Designing a minibinder against the head-to-tail stopper

The target is the head-to-tail stopper.

Target sequence: MKRSWLTPVERLREGPPEIDRDGDPIAGSGVITKDPLPDALFAPGGSQILVAPGVAAVVDEPTLYWRGSEVIDVVATDKVRVAGRVWTPEGNPARWPQGVVLKLKAQEAKNRG

Starting binder sequence: SFKHLTVYEAIQLAKKENLKGASRVFEHLFSVMEKAADNGSEFEYIYEAFDILDRLRERLEKGDLGIFTYTVAGETYTYDLAEN

The predicted pose of the binder on its target:
């Protein structure tokens, strides 16, 4: 397959959380590992296709498509960095014999005041 | 220039440059891909769309605007990439 519009994808995976003195997990304490995934087609969702550039189109639900039989090791609890931005999977990837589809949504900002 | 863009950026540039024909091709191919992504028996159409997108990229990068014809999911479509 020619990779003319394929885009690099990086998986961000949080390891097991640290446990506090009460035995409860400390949210966000897991070590983040960053690993490359195979390059994918990074495509906007239908609603984003209709939105002009530069508009605050925060409803942006792009999709990653991988063609072929390559193993795509990503799950819904991971994050992915593609096109300079971090995205959250909407769920586990759809895995078909001929390819993999991962729907994404924008990562919610933690410091929205 | 369409060189070195993601397909996402290329769609936005086509809109900015008022290349309505190219925009319609993008819209159509991604709608085919989205429908096929929800139906595993139609996954082959995603392969077809990938190949057509590669041809579209070459045309846009060269500035070779004009009649663009493709077949996907058993039907043939024709667009003038430079329309309006």
């Amino acid at each position: 397959m020619k990779r003319s519009w394929l885009t690099p994808v990086e998986r961000l995976r949080e390891g097991p959380p640290e446990i506090d003195r009460d035995g409860d997990p400390i949210a966000g304490s897991g070590v983040i590992t960053k690993d490359p995934l195979p390059d994918a087609l990074f495509a906007p969702g239908g609603s984003q296709i209709l939105v002009a550039p530069g508009v605050a189109a925060v409803v942006d639900e792009p999709t990653l498509y991988w063609r072929g039989s390559e193993v795509i090791d990503v799950v819904a609890t991971d994050k992915v960095r593609v096109a300079g931005r971090v995205w959250t999977p909407e769920g586990n990837p759809a895995r078909w014999p001929q390819g993999v589809v991962l729907k994404l949504k924008a990562q919610e900002a933690k410091n929205r005041g | 220039s369409f060189k070195h863009l993601t397909v996402y950026e290329a769609i936005q540039l086509a809109k900015k440059e008022n290349l309505k024909g190219a925009s319609r091709v993008f819209e159509h191919l991604f709608s085919v891909m989205e429908k096929a992504a929800d139906n595993g028996s139609e996954f082959e159409y995603i392969y077809e769309a990938f190949d057509i997108l590669d041809r579209l990229r070459e045309r846009l990068e060269k500035g070779d605007l004009g009649i663009f014809t493709y077949t996907v999911a058993g039907e043939t479509y024709t667009y003038d990439l430079a329309e309006n």

All structures and outcomes described here come from computation, and none has been measured in the laboratory.

The first design carries R57M in binder helix 3, and predicted affinity rises sharply. Arg57 hydrogen-bonds to the target's Ser4 and lies against its Trp5, while methionine keeps only the Trp5 contact. An uncharged, flexible side chain may suit that ring better, though new contacts from helices 1 and 2 could also contribute. This design becomes the parent, the basis for further replacements until another outranks it.

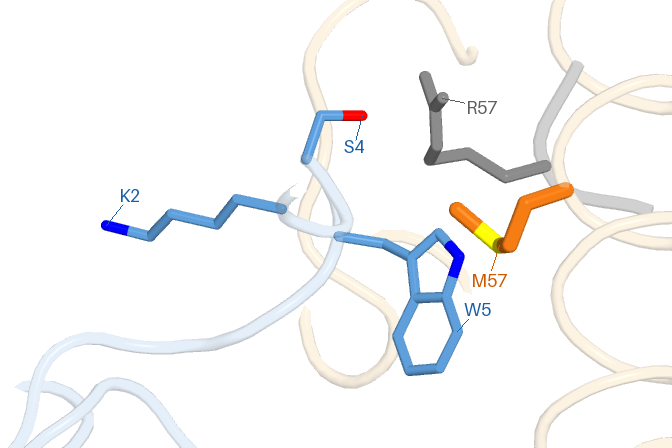
R57M is shown with the old side chain gray, the new one orange, and target Lys2, Ser4 and Trp5 blue. The close-ups each come from a single predicted structure, whose polar contacts are dashed; only those that persist from model to model count as bonds in the text.

With L53W, also in helix 3, the design ranks far lower than the parent. Leu53 nestles against the target's Trp5 and Leu41. The variant cannot be placed reliably on the target, so crowding by the larger ring is only a plausible explanation.

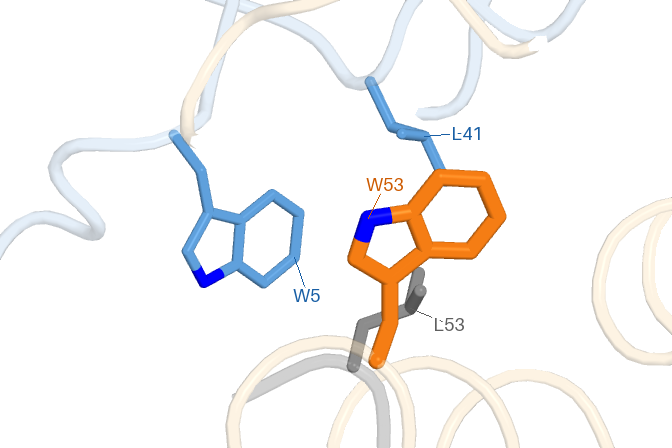
L53W is overlaid on the parent's pose beside target Trp5 and Leu41.

The helix 1 replacement V7I underperforms in silico. Both side chains touch the target's Trp5 and Leu41, and the backbone hydrogen bond to Trp5 survives. The cost may lie elsewhere, as the binder's Lys15 and Glu27 lose their hold on target residues Gln48 to Leu50.

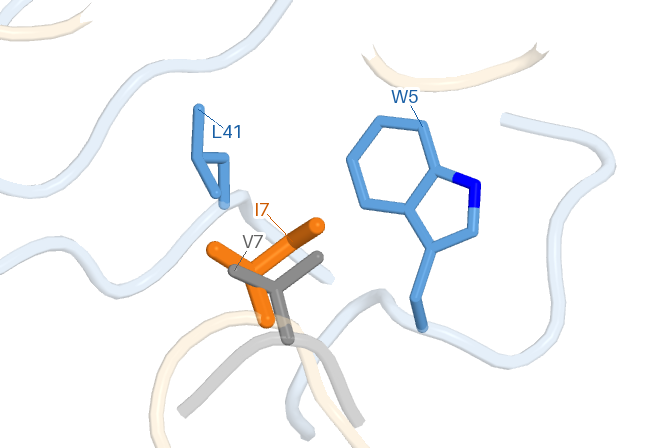
V7I is shown with target Trp5 and Leu41.

D54G, in helix 3, makes predicted affinity fall steeply. Asp54 forms a salt bridge with the target's Arg3 and a hydrogen bond with its Trp5, whereas glycine hardly reaches Trp5. Losing these bonds probably matters, and glycine also tends to destabilize helices.

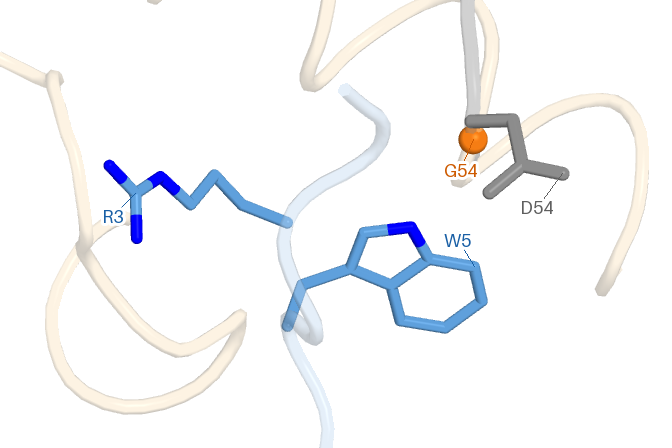
D54G appears beside target Arg3 and Trp5.

A design with F30V in helix 2 ranks about level with the parent and is set aside. Phe30 covers the target's Leu41, Ala43, Pro44 and Ile49, while valine only grazes the surface. The ring apparently contributes less than its contacts suggest.

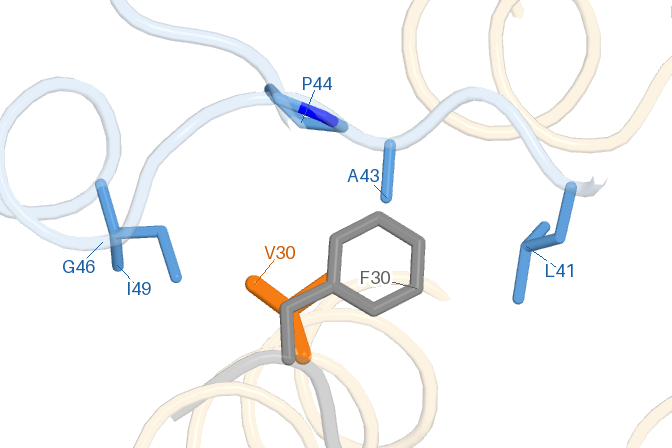
F30V is shown among target Leu41, Ala43, Pro44, Gly46 and Ile49.

F43Y, in helix 3, outperforms the parent in silico and is kept. Phe43 meets the target's Trp96, Gln98, Gly99 and Val101. Tyrosine rests on Trp96 alone, which the binder's Ile46 now also touches. The added hydroxyl has no evident partner, so a better fit around Trp96 is a tentative explanation.

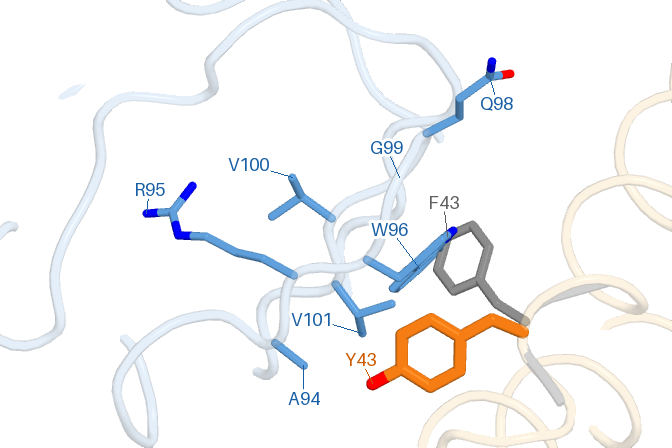
F43Y is shown with target residues including Trp96, Gln98 and Val101.

The next design combines E34R in helix 2 with F50I and D54E in helix 3, and predicted affinity rises. Glu34 only brushes the target's Tyr65. Arg34 forms salt bridges with the target's Glu61 and Glu90 and hydrogen bonds with its Glu61 backbone, Thr63 and Tyr65, despite lying near the positive charge of its Lys103. Ile50 retains only target Leu41 from the broad patch under Phe50. Glu54 stays against target Trp5 but trades the bonds of Asp54 for one to the target's Met1 backbone.

Arginine looks well matched to the acidic patch, but the binder also shifts on the target, and no single replacement can take the credit. All three enter the parent.

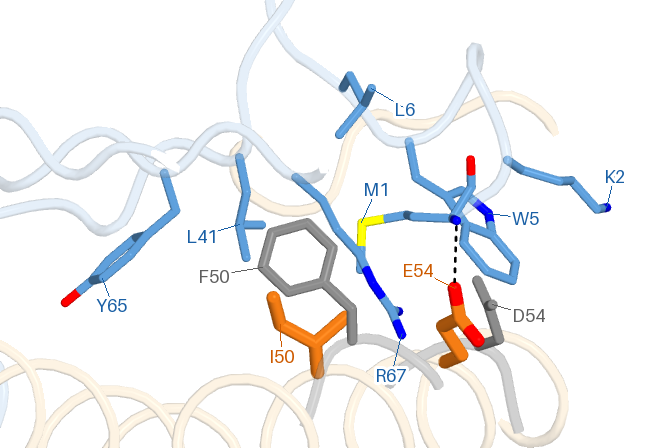
F50I and D54E are shown with target residues including Met1, Trp5, Leu41 and Tyr65.

Tried on this new parent, L53W again underperforms badly in silico. Leu53 touches the target's Met1 and Leu41, while tryptophan keeps only Leu41, which the binder's Val7 and Phe30 no longer reach. Both results with this replacement suggest there is too little room for the ring.

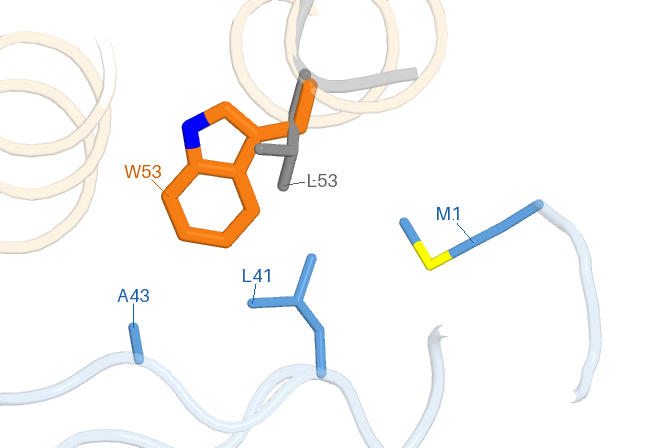
L53W appears with target Met1, Leu41 and Ala43.

Predicted affinity falls with E61L in helix 3. The binder's Glu61 makes a salt bridge to target Lys2 and a hydrogen bond to target Trp5. Leucine still leans on Trp5 but can form neither bond, which likely explains the drop.

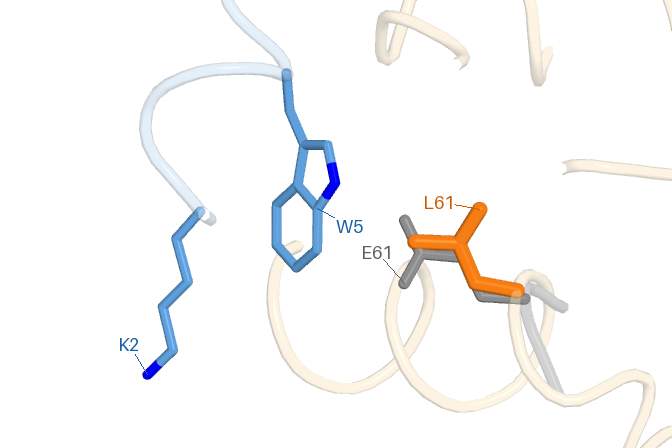
E61L is shown beside target Lys2 and Trp5.

Reverting position 54 with E54D leaves the ranking essentially unchanged, and the parent keeps Glu54. Either acid bonds to the target's Met1 backbone and touches its Met1 and Trp5. The earlier combined gain therefore probably owes more to E34R, F50I or both.

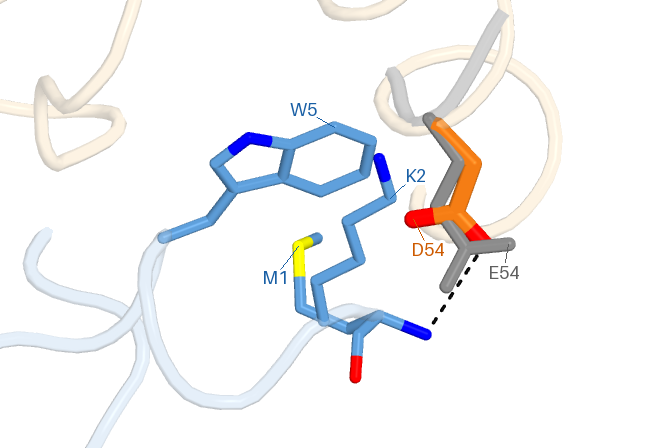
E54D is shown with target Met1, Lys2 and Trp5.

Together, I46K, E54A and E58D in helix 3 rank far lower. Lys46 gives up the contact of Ile46 with target Tyr65, Ala54 loses the bond to target Met1, and the shorter Asp58 withdraws from target Trp5. Placing a charge at a hydrophobic contact may be costly, but the three effects cannot be separated.

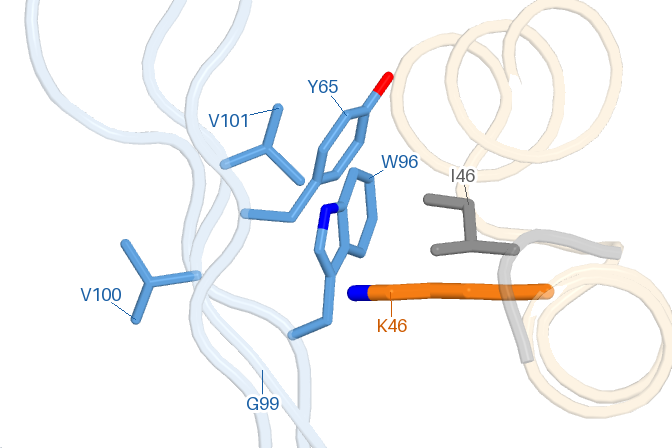
I46K appears among target residues including Tyr65, Trp96 and Val100.

With I11Y in helix 1, the design ranks higher and becomes the parent. Both residues sit on the target's Pro44. Aromatic rings often stack well on proline, which may help here, but the contacts alone do not explain the gain, and the binder's Phe30 and Leu53 even lose some.

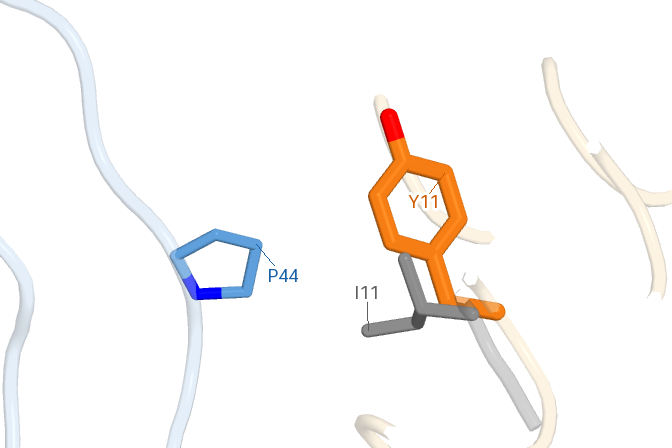
I11Y is shown against target Pro44.

Combining T6L in a loop, Y8W in helix 1 and R34L in helix 2 makes predicted affinity fall sharply. Leucine at binder position 6 loosens the contact threonine has with target Trp5 and Leu6. Trp8 keeps the target's Phe42 and Pro44 and adds its Ala83. Leu34 touches target Ala43 and Val59 but forfeits all of arginine's polar bonds, a likely though unproven cause of the drop.

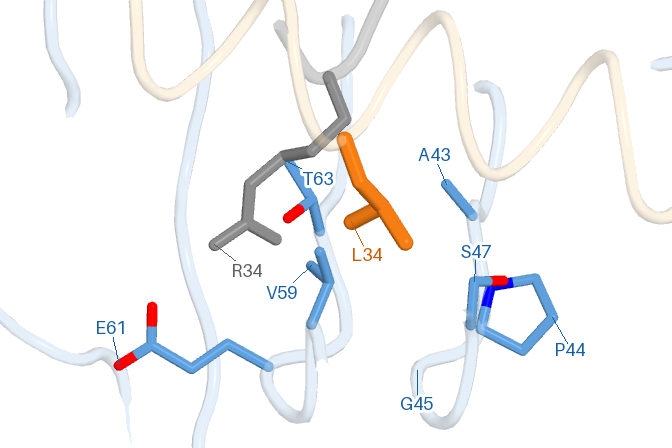
R34L is shown with target residues including Ala43, Val59, Glu61 and Thr63.

D51E, in helix 3, performs much like the parent in silico and is not adopted. Asp51 forms a salt bridge with the target's Arg67, which the longer glutamate scarcely contacts. That bridge seems to add little.

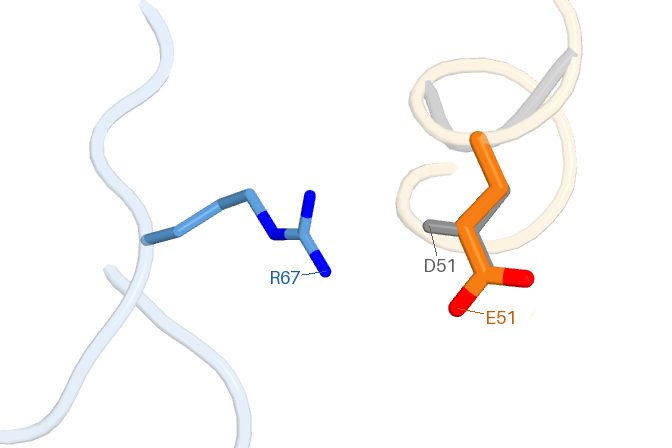
D51E appears beside target Arg67.

A design bearing Y11W, M33N and Y43L, one in each of helices 1 to 3, underperforms in silico. Trp11 stays on target Pro44. Asn33 keeps target Tyr65 but loses Leu41, and Leu43 keeps target Trp96 but loses Pro97 and Gln98. Reduced nonpolar coverage could be responsible, though no one replacement is isolated.

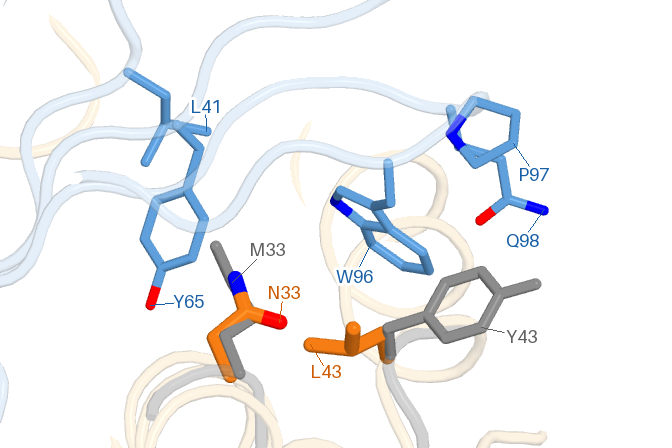
Y43L and M33N are shown with target Leu41, Tyr65, Trp96, Pro97 and Gln98.

When R34G in helix 2 joins I50A and E61Y in helix 3, the design ranks far lower. Glycine removes the polar network of Arg34. Ala50 touches target Arg67 in place of Leu41 and Tyr65, and Tyr61 exchanges the bonds to target Lys2 and Trp5 for one to Ser4. Losses at several sites probably add up.

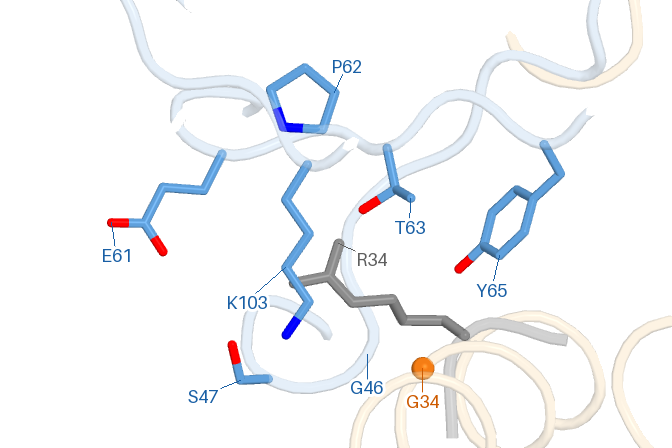
R34G appears with target residues including Glu61, Thr63, Tyr65 and Lys103.

Predicted affinity holds roughly steady with Y8I in helix 1, so the parent retains Tyr8. Isoleucine covers the target's Phe42 and Pro44 as tyrosine does, suggesting that this contact needs no aromatic ring.

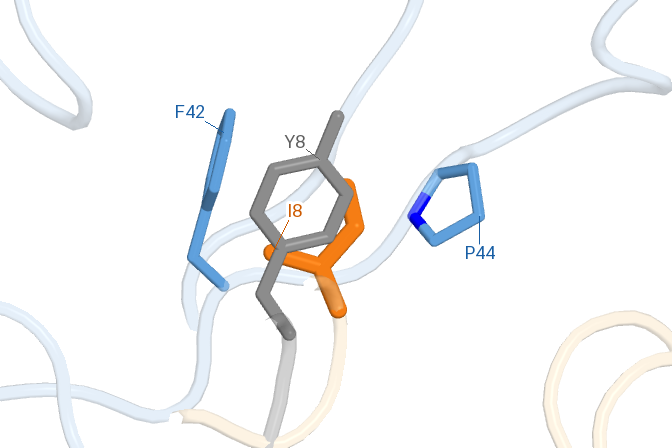
Y8I is shown against target Phe42 and Pro44.

Y47N, in helix 3, ranks about the same as the parent and is not carried forward. Tyr47 lies along the target's Arg67, Gln98 and Gly99 and bonds to its Val100 backbone. Asparagine touches and hydrogen-bonds to target Gln98, which may offset the lost ring.

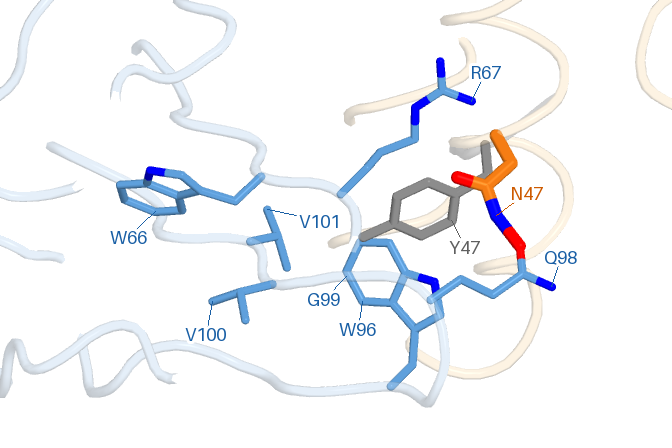
Y47N is shown with target residues including Arg67, Gln98, Gly99 and Val100.

The best design overall carries I11Y, E34R, F43Y, F50I, D54E and R57M. It ranks far higher than the start, and its interface is predicted with confidence.

Final binder sequence: SFKHLTVYEAYQLAKKENLKGASRVFEHLFSVMRKAADNGSEYEYIYEAIDILERLMERLEKGDLGIFTYTVAGETYTYDLAEN

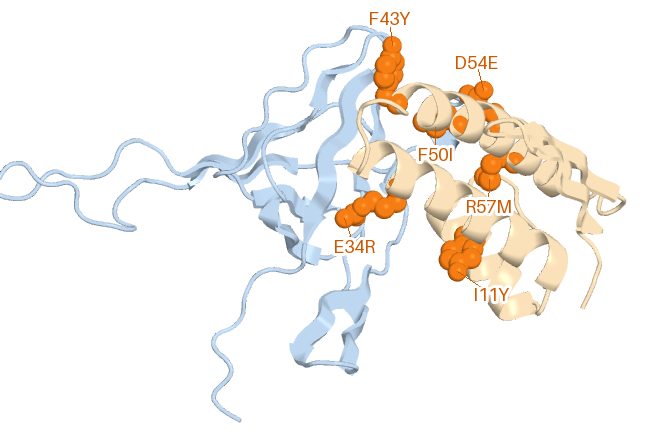
The final complex shows the target in pale blue and the binder in pale orange, with side chains that differ from the start as orange spheres.

The predictions favor a binder that surrounds the target's Trp5 with both nonpolar and polar contacts. On the binder, that means valine at 7, methionine rather than arginine at 57, either acid at 54, and glutamate at 61 to pair with target Lys2. Across the target's strands, they favor hydrophobic Met33, Ile46 and Ile50 over the patch formed by target Leu41 and Tyr65, with Arg34 reaching target Glu61 and Thr63, although these preferences rest on combined replacements. Tyrosine is preferred at binder positions 11 and 43, facing target Pro44 and Trp96 respectively.

Binder positions 8, 30, 47 and 51 each tolerate the single replacement tried there. The predictions disfavor extra bulk as isoleucine at 7 or tryptophan at 53, and loss of the acid at 54 or 61. Less certainly, they also argue against removing Arg34 or placing polar side chains at 33 and 46.